# Variants of a minibinder against ribosomal RNA large subunit methyltransferase E

The target is ribosomal RNA large subunit methyltransferase E from Buchnera aphidicola subsp. Baizongia pistaciae.

Target sequence: MSKKRSSSSNRWLNEHFKDKYVKQVHKNKSDIRSRAWFKLDDIQSSNNFLKVGMTVVDLGSSPGSWSGYAVKRVGKKGRVIACDMRPMLPIKDVVFFQGNIKNKCFFNFIETYLCHKKVHVIISDMAPNMTGHYFIDHIQAILLSKLALKMSIKVLSKGGSLLVKSFYGQEFNSFIQDVHVTFSKVKICKPNSSRARSREVYILASGRKM

Starting binder sequence: GVKVKETRRSRTRVLFEADGISAKVFQLARKRLQRLFAAVSVAYDGGRIIVAVTYDKPLDKKAREKAKKAVKEAIEKAKAE

A model of the two together, with the target as the first chain:
């Protein structure tokens, strides 16, 4: 026990806290100055898709700018469930699941925790680490957008909405058609706080079909 | 020690919660719980750890109390680190 605990625990703790957690905390401080909070605020101000009493799931939530925004909009009668593999500084009234969103455990957690309550909105600001190669970066970004769409099919209630980061490029039109299969209304949003030359856009899809 | 409450259950799932848990203890307890249970989900809301355990068979009271004890011990060990 002592040797196994010492060796395995120490390596995990060092890897998790020295490399990942410390970097994530510094990233969180940088992201307080980032455009992520303002991008969501721009979209919310124009579309009013986050409302009091809603249950919101935030995919790829770390460092938590979107979760912190959403929890204030839904209020005490609503809830925010955040998911990321990376650590996230705690946000009051935001339930943070640390794990892979692909993992069946996340879906099981949502089912158990919500106990038949609806998920009204899924938000996702997931993006890859940009390499500077436009085609590669676009493909990786679309894969994350598709992951968010796939999770909305599993988790989002009928009539609910998905807000997902995406990027213009070769696969964008195909992705938009996939979104239209699942949602009755699809709007492409370019937040005022996004850089003008960026191919980054947000897709606000509403009216999840059955 | 740590006070662990069963807060929700279904035929094959049980959810436990404990208050007064720091973010560091949450991280350590999560790793311990993932090694203890085949199917477990661990979440944190800034002071409360939330543990959902899923089984492949219906749970009786004895199994839920055994799980509660194991969850409590994992959190206590994480606090001691």
């Amino acid at each position: 026990m002592s040797k196994k605990r010492s060796s395995s625990s120490n390596r995990w703790l060092n890897e998790h806290f020295k490399d990942k957690y410390v970097k994530q905390v510094h990233k969180n401080k940088s992201d307080i100055r980032s455009r992520a909070w303002f991008k969501l605020d721009d979209i919310q101000s124009s579309n009013n898709f986050l409302k009091v009493g809603m249950t919101v799931v935030d995919l790829g939530s770390s460092p938590g700018s979107w979760s912190g925004y959403a929890v204030k909009r839904v209020g005490k009668k609503g809830r925010v469930i955040a998911c990321d593999m990376r650590p996230m500084l705690p946000i009051k009234d935001v339930v943070f699941f640390q794990g892979n969103i692909k993992n069946k455990c996340f879906f099981n957690f949502i089912e158990t925790y919500l106990c038949h309550k609806k998920v009204h909105v899924i938000i996702s600001d997931m993006a890859p680490n940009m390499t500077g190669h436009y085609f590669i970066d676009h493909i990786q970004a679309i894969l994350l957008s598709k992951l968010a769409l796939k999770m909305s099919i599993k988790v989002l209630s009928k009539g609910g909405s998905l807000l997902v980061k995406s990027f213009y490029g070769q696969e964008f039109n195909s992705f938009i058609q996939d979104v239209h299969v699942t949602f009755s209304k699809v709007k492409i949003c370019k937040p005022n706080s996004s850089r003008a030359r960026s191919r980054e856009v947000y897709i606000l899809a509403s009216g999840r079909k059955m | 020690g740590v006070k662990v409450k069963e807060t929700r259950r279904s035929r094959t799932r049980v959810l436990f919660e404990a208050d007064g848990i720091s973010a560091k203890v949450f991280q350590l307890a999560r790793k311990r719980l993932q090694r203890l249970f085949a199917a477990v989900s661990v979440a944190y809301d800034g002071g409360r750890i939330i543990v959902a355990v899923t089984y492949d068979k219906p749970l009786d009271k004895k199994a839920r109390e055994k799980a509660k004890k194991a969850v409590k011990e994992a959190i206590e060990k994480a606090k001691a680190e």

Every structure and binding effect described here is computed rather than measured.

## 1. R8F

Carrying R8F, the binder is predicted to bind far worse than the starting design, which remains the incumbent. R8, on binder strand 1, lies against target Y113 and hydrogen-bonds to its backbone. Phenylalanine cannot donate that bond and rests on target T112 and C115 instead, while binder L15 also loses Y113. The weaker hold on Y113 may explain the decline.

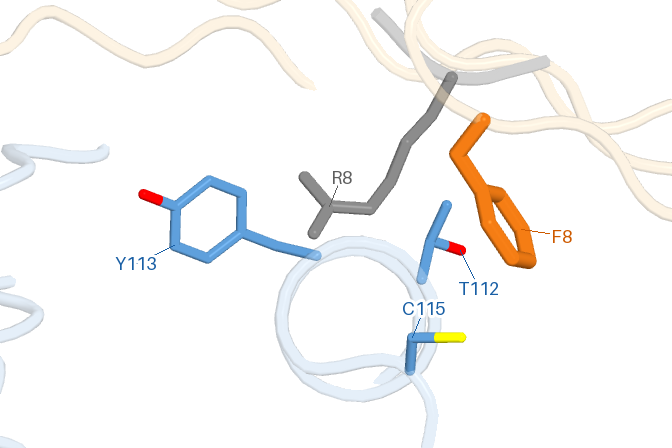
R8F, with the old side chain in gray, the new one in orange, and target T112, Y113 and C115 in blue. Only one of the repeated predictions is pictured each time, with dashes for its possible hydrogen bonds; a bond that most other predictions lack is treated as absent in the text.

## 2. S41G, V42M and Y44L

With S41G, V42M and Y44L, predicted binding improves greatly, and this variant becomes the incumbent. All three lie on binder strand 3. G41 largely gives up the serine's contacts with target F97, C105 and F109. L44 loses the tyrosine's contact with target P90 but keeps its backbone hydrogen bond to F96.

Where V42 only grazed the target, M42 forms a backbone hydrogen bond with Q98. Binder A52 and T54 also reach target F109 and N108, respectively. Better pairing between binder and target strands is a plausible cause, though no single mutation can be credited.

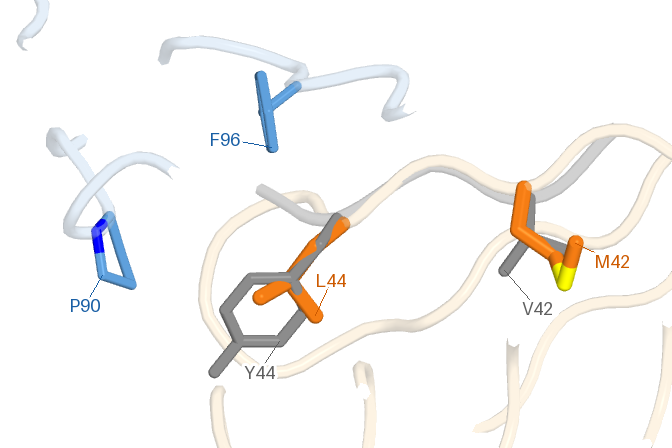
Y44L and V42M, shown with target P90 and F96.

## 3. R8Q, R13F and A43K

For the variant with R8Q, R13F and A43K, the computed verdict is strongly detrimental. In the incumbent, R8 bonds to the backbone of target Y113, R13 on strand 2 bonds to target N108 and forms a salt bridge with E111, and A43 on strand 3 sits against target F97 and F109. The variant cannot be placed reliably on the target, so its contacts are unknown, as is each mutation's share of the loss.

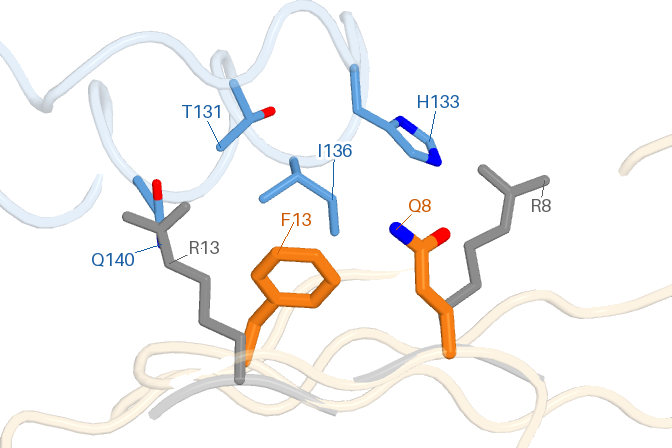
R13F and R8Q, with the old binder laid onto the new pose and target T131, H133, I136 and Q140 drawn.

## 4. V71I

Against the incumbent, V71I is predicted to leave binding essentially unchanged, and it is not kept. Neither side chain at this site on binder helix 2 makes lasting contact with the target. New contacts elsewhere, including binder A23 with target Y21, bring no net benefit.

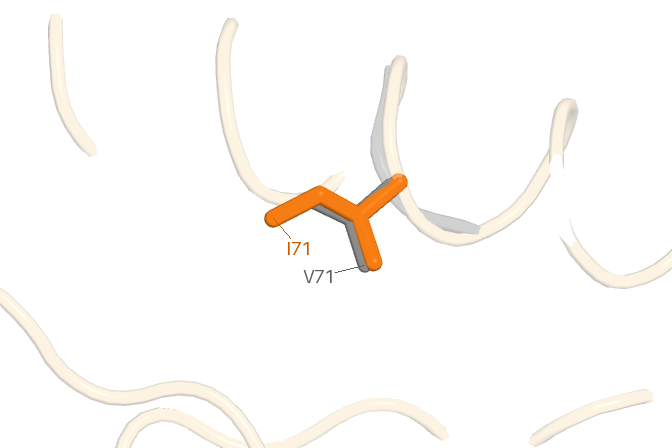
V71I, with the old binder overlaid on the new pose and no target residue near enough to draw.

## 5. Y55L

Carrying Y55L, the binder is expected to bind slightly worse than the incumbent. This binder loop position has no stable target contact before or after, so the effect is probably indirect. On the adjoining strand 4, A52 loses target F109 and T54 loses its bond to target N108.

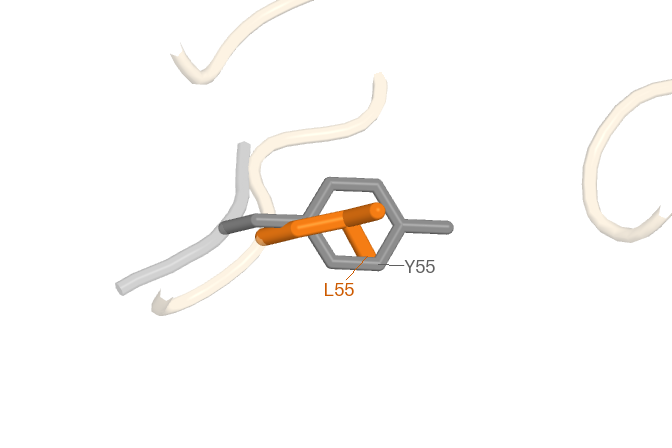
Y55L, with the old binder overlaid on the new pose and no target residue close enough to show.

## 6. R8V, R13N and R30H

With R8V, R13N and R30H, modelled binding weakens. Binder V8 loses the bond to target Y113, and N13 exchanges target N108 and E111 for T112. On binder helix 1, H30 bonds to the backbone of target Q98, a residue the arginine leaned against. Binder R9 picks up target T112 and C115, apparently too little to compensate. The three effects cannot be separated.

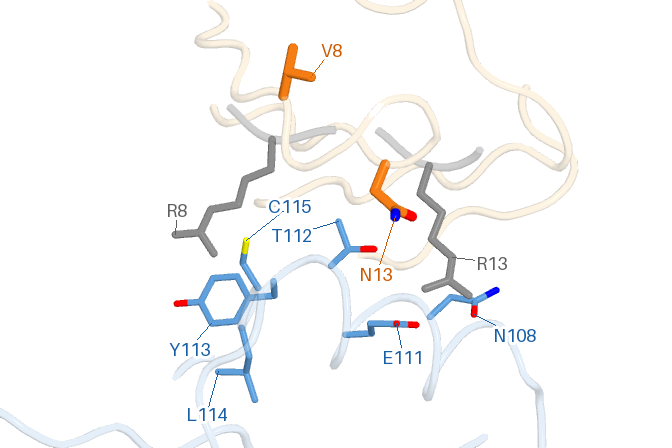
R13N and R8V, shown with target N108, E111, T112, Y113, L114 and C115.

## 7. R8D

The R8D variant is predicted to be detrimental. Aspartate is short and cannot donate the arginine's hydrogen bond to the backbone of target Y113, and it finds no steady partner. Binder R13 loses target N108 and L15 loses target Y113, although R9 gains target T112. Together with R8F, this suggests that arginine helps seat this edge of the binder's sheet.

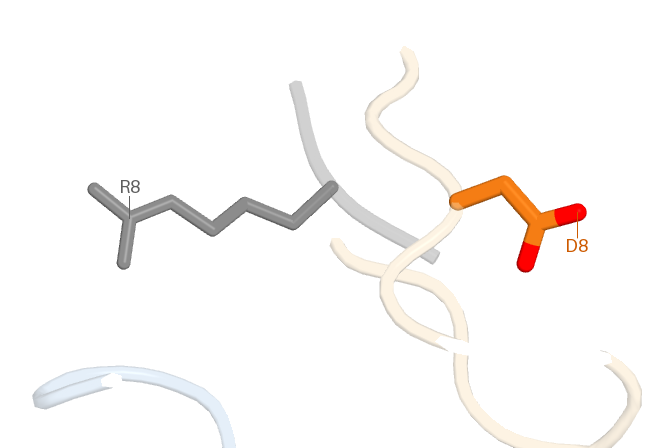
R8D, with the old binder superposed on the new pose and no target residue near enough to draw.

## 8. I50W

Against the incumbent, I50W is predicted to make a poorer binder. On binder strand 4, tryptophan meets target F109 and Y113 as isoleucine does, but the pose shifts, probably to fit the larger ring. Binder R8 moves from target Y113 to E111 and T112, and binder R13 loses both its hydrogen bond to N108 and its salt bridge.

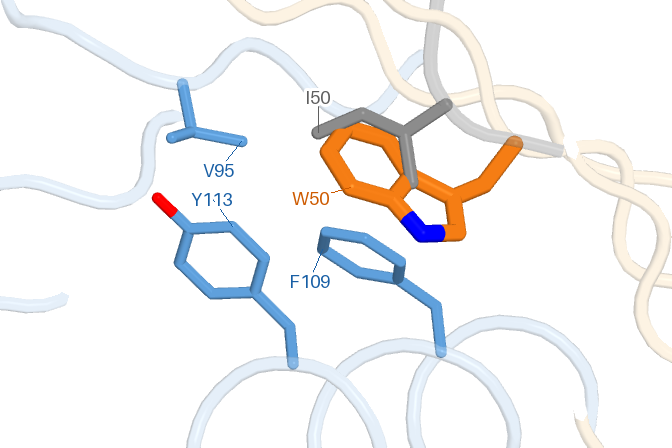
I50W, shown with target V95, F109 and Y113.

## 9. R8G, Q27Y and T54S

Carrying R8G, Q27Y and T54S, the binder is predicted to bind far worse than the incumbent. On binder helix 1, Y27 trades a hydrogen bond to target Q98 for packing against F17, Y21, P87 and Q98 and a bond to the M88 backbone. Binder S54 keeps the bond to target N108, while G8 loses target Y113. Removing R8 is a likely contributor, but it is not isolated here, so the worth of the tyrosine's broader contacts is unknown.

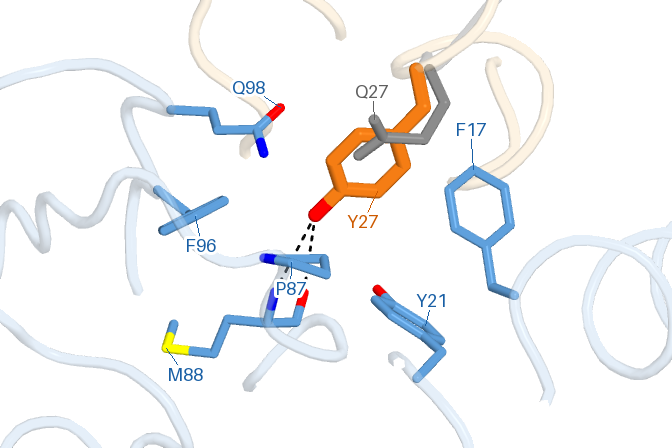
Q27Y, with the old binder laid onto the new pose and target F17, Y21, P87, M88, F96 and Q98 drawn.

## 10. R13Q

With R13Q, predicted binding holds steady, and the incumbent stays. Glutamine gives up the salt bridge to target E111 and the bond to N108, but still touches N108 and bonds to T112 and the backbones of C105 and F109. These new bonds may offset the losses, and the salt bridge appears replaceable.

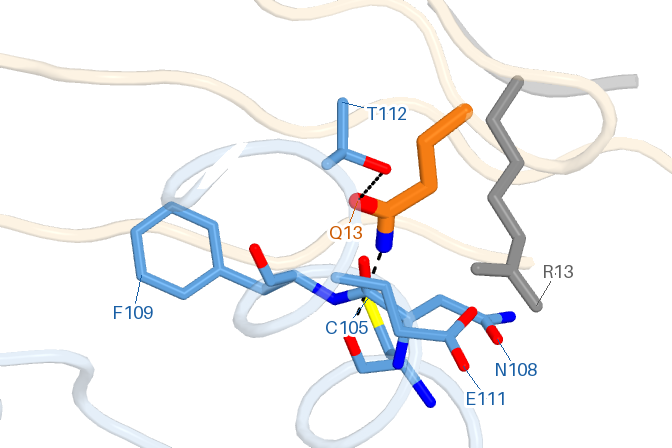
R13Q, shown with target C105, N108, F109, E111 and T112.

## 11. A43L

For A43L, the computed verdict is strongly detrimental. The methyl group of binder A43 fits against target F97 and F109, and with leucine no dependable pose emerges. Since both neighbouring binder residues make backbone bonds to the target, extra bulk here could pry the paired strands apart.

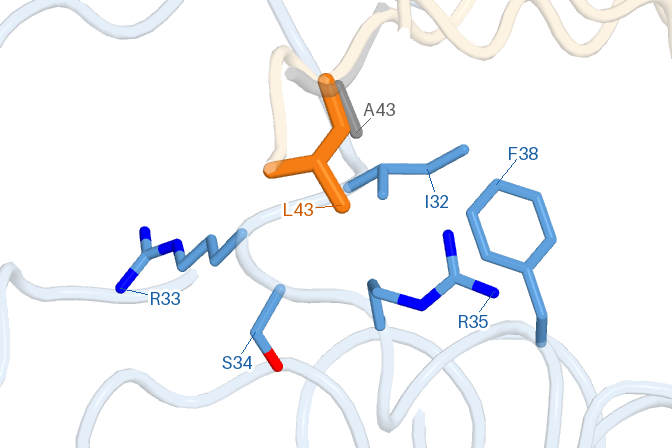
A43L, with the old binder overlaid on the new pose and target I32, R33, S34, R35 and F38 drawn.

## 12. A43Y

Against the incumbent, A43Y is predicted to make a far poorer binder. An aromatic ring might seem to suit the alanine's partners, target F97 and F109, yet the binder's placement is again uncertain. As aliphatic and aromatic replacements fare alike, size is the likely obstacle.

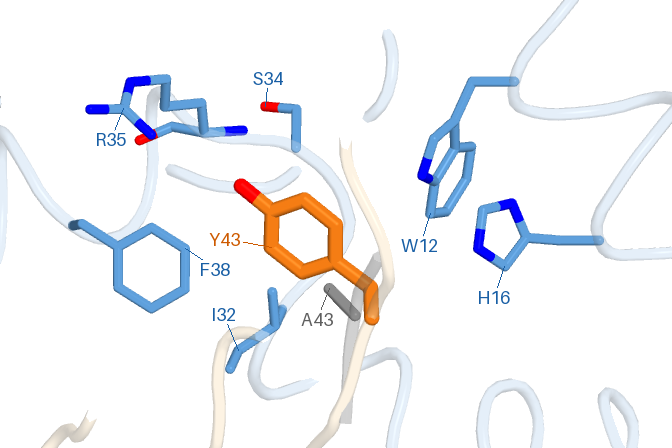
A43Y, with the old binder overlaid on the new pose and target W12, H16, I32, S34, R35 and F38 drawn.

## 13. G46N

Carrying G46N, the binder is expected to bind slightly better, and this variant becomes the incumbent. Glycine, in the loop after binder strand 3, has no lasting target contact. Asparagine hydrogen-bonds to both the side chain and the backbone of target D93, which probably helps by extending the interface beyond the paired strands.

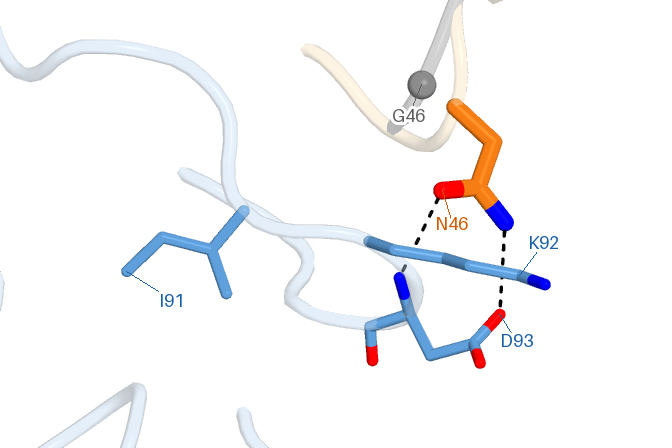
G46N, shown with target I91, K92 and D93.

## 14. R13F

With R13F alone, modelled binding weakens. Phenylalanine lies against target N108 and T112 but supplies neither the arginine's hydrogen bond nor its salt bridge. Binder R8 and L15 also lose their contacts with target Y113. Since glutamine is tolerated, hydrogen bonding seems to matter more here than charge.

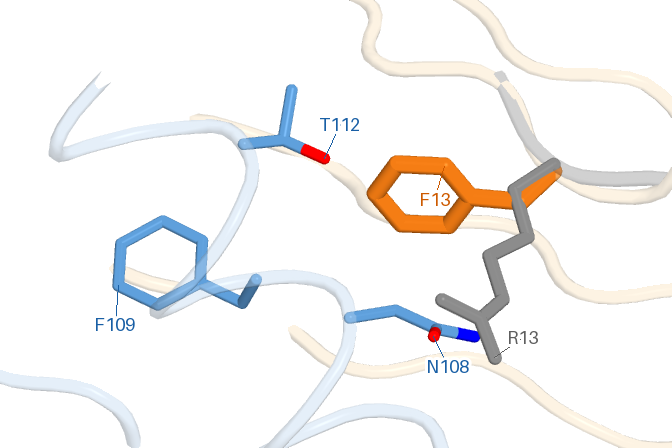
R13F, with the old binder superposed on the new pose and target N108, F109 and T112 drawn.

## 15. I50L

The I50L mutation is predicted to be inconsequential and is not carried forward. Leucine keeps the isoleucine's contacts with target F109 and Y113, while binder L15 trades target T112 for F109. Set beside I50W, this suggests that a change of branching is easier to accommodate than added volume.

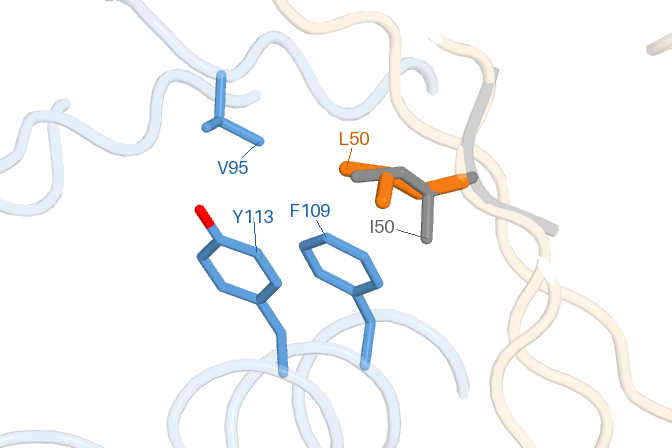
I50L, shown with target V95, F109 and Y113.

## 16. A52L

Against the incumbent, A52L is predicted to make a slightly better binder, and it is kept. On binder strand 4, alanine touches only target F109, whereas leucine also reaches N108 and T112. Binder R13 gains a bond to T112, and binder T54 loses its bond to N108. Fuller packing against the target helix probably outweighs that loss.

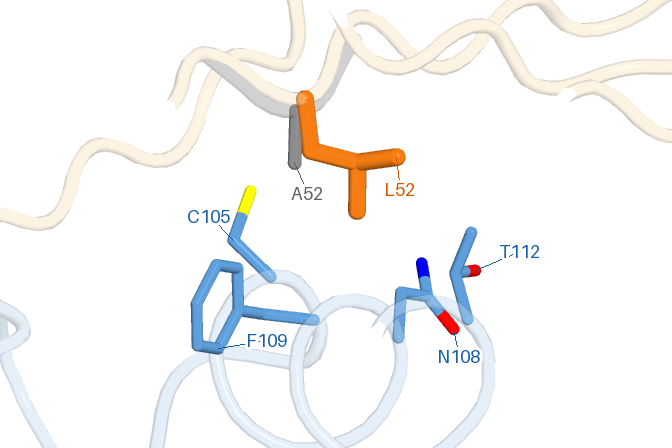
A52L, shown with target C105, N108, F109 and T112.

## 17. L15M

Carrying L15M, the binder is predicted to bind much like the incumbent, which is retained. On binder strand 2, methionine keeps the leucine's contacts with target T112 and Y113 and adds F109. The added contact brings no evident gain, perhaps because the more flexible side chain costs more to immobilize.

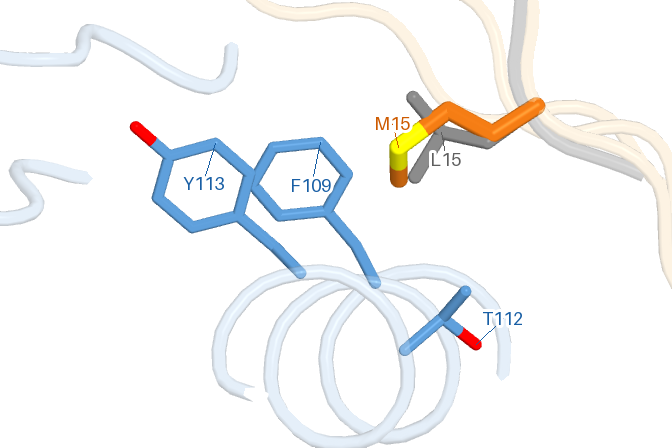
L15M, shown with target F109, T112 and Y113.

## The final design and what the target favors

The best design is variant 16, which carries S41G, V42M, Y44L, G46N and A52L and is predicted to bind far better than the start.

Final binder sequence: GVKVKETRRSRTRVLFEADGISAKVFQLARKRLQRLFAAVGMALDNGRIIVLVTYDKPLDKKAREKAKKAVKEAIEKAKAE

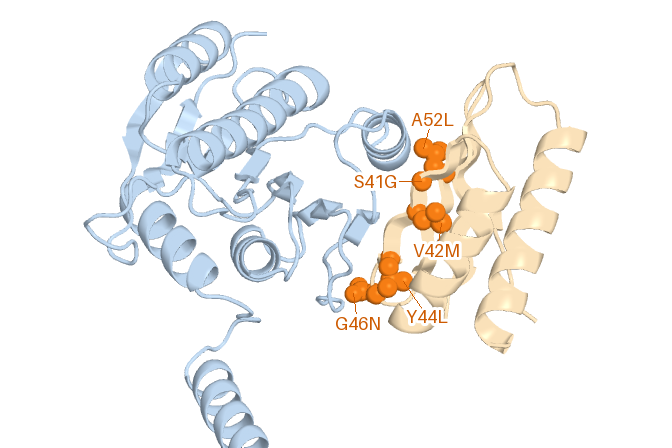
The final complex, with the target in pale blue, the binder in pale orange and side chains that differ from the start as orange spheres.

The predictions favor a binder strand whose backbone at positions 42 and 44 pairs with target Q98 and F96, with a small alanine at 43 facing target F97 and F109. Binder G41, M42 and L44 are supported only as a set. Asparagine at 46 adds a little by reaching target D93, while binder helix 1 contacts target P90 and Q98.

Against the target helix bearing N108 to Y113, the predictions favor medium-sized hydrophobic side chains: leucine or methionine at binder position 15, isoleucine or leucine at 50, and leucine at 52. Beside these they favor hydrogen-bond donors, with arginine at 8 and arginine or glutamine at 13. They disfavor replacing R8, placing phenylalanine at 13 or tryptophan at 50, and putting a bulky side chain at 43.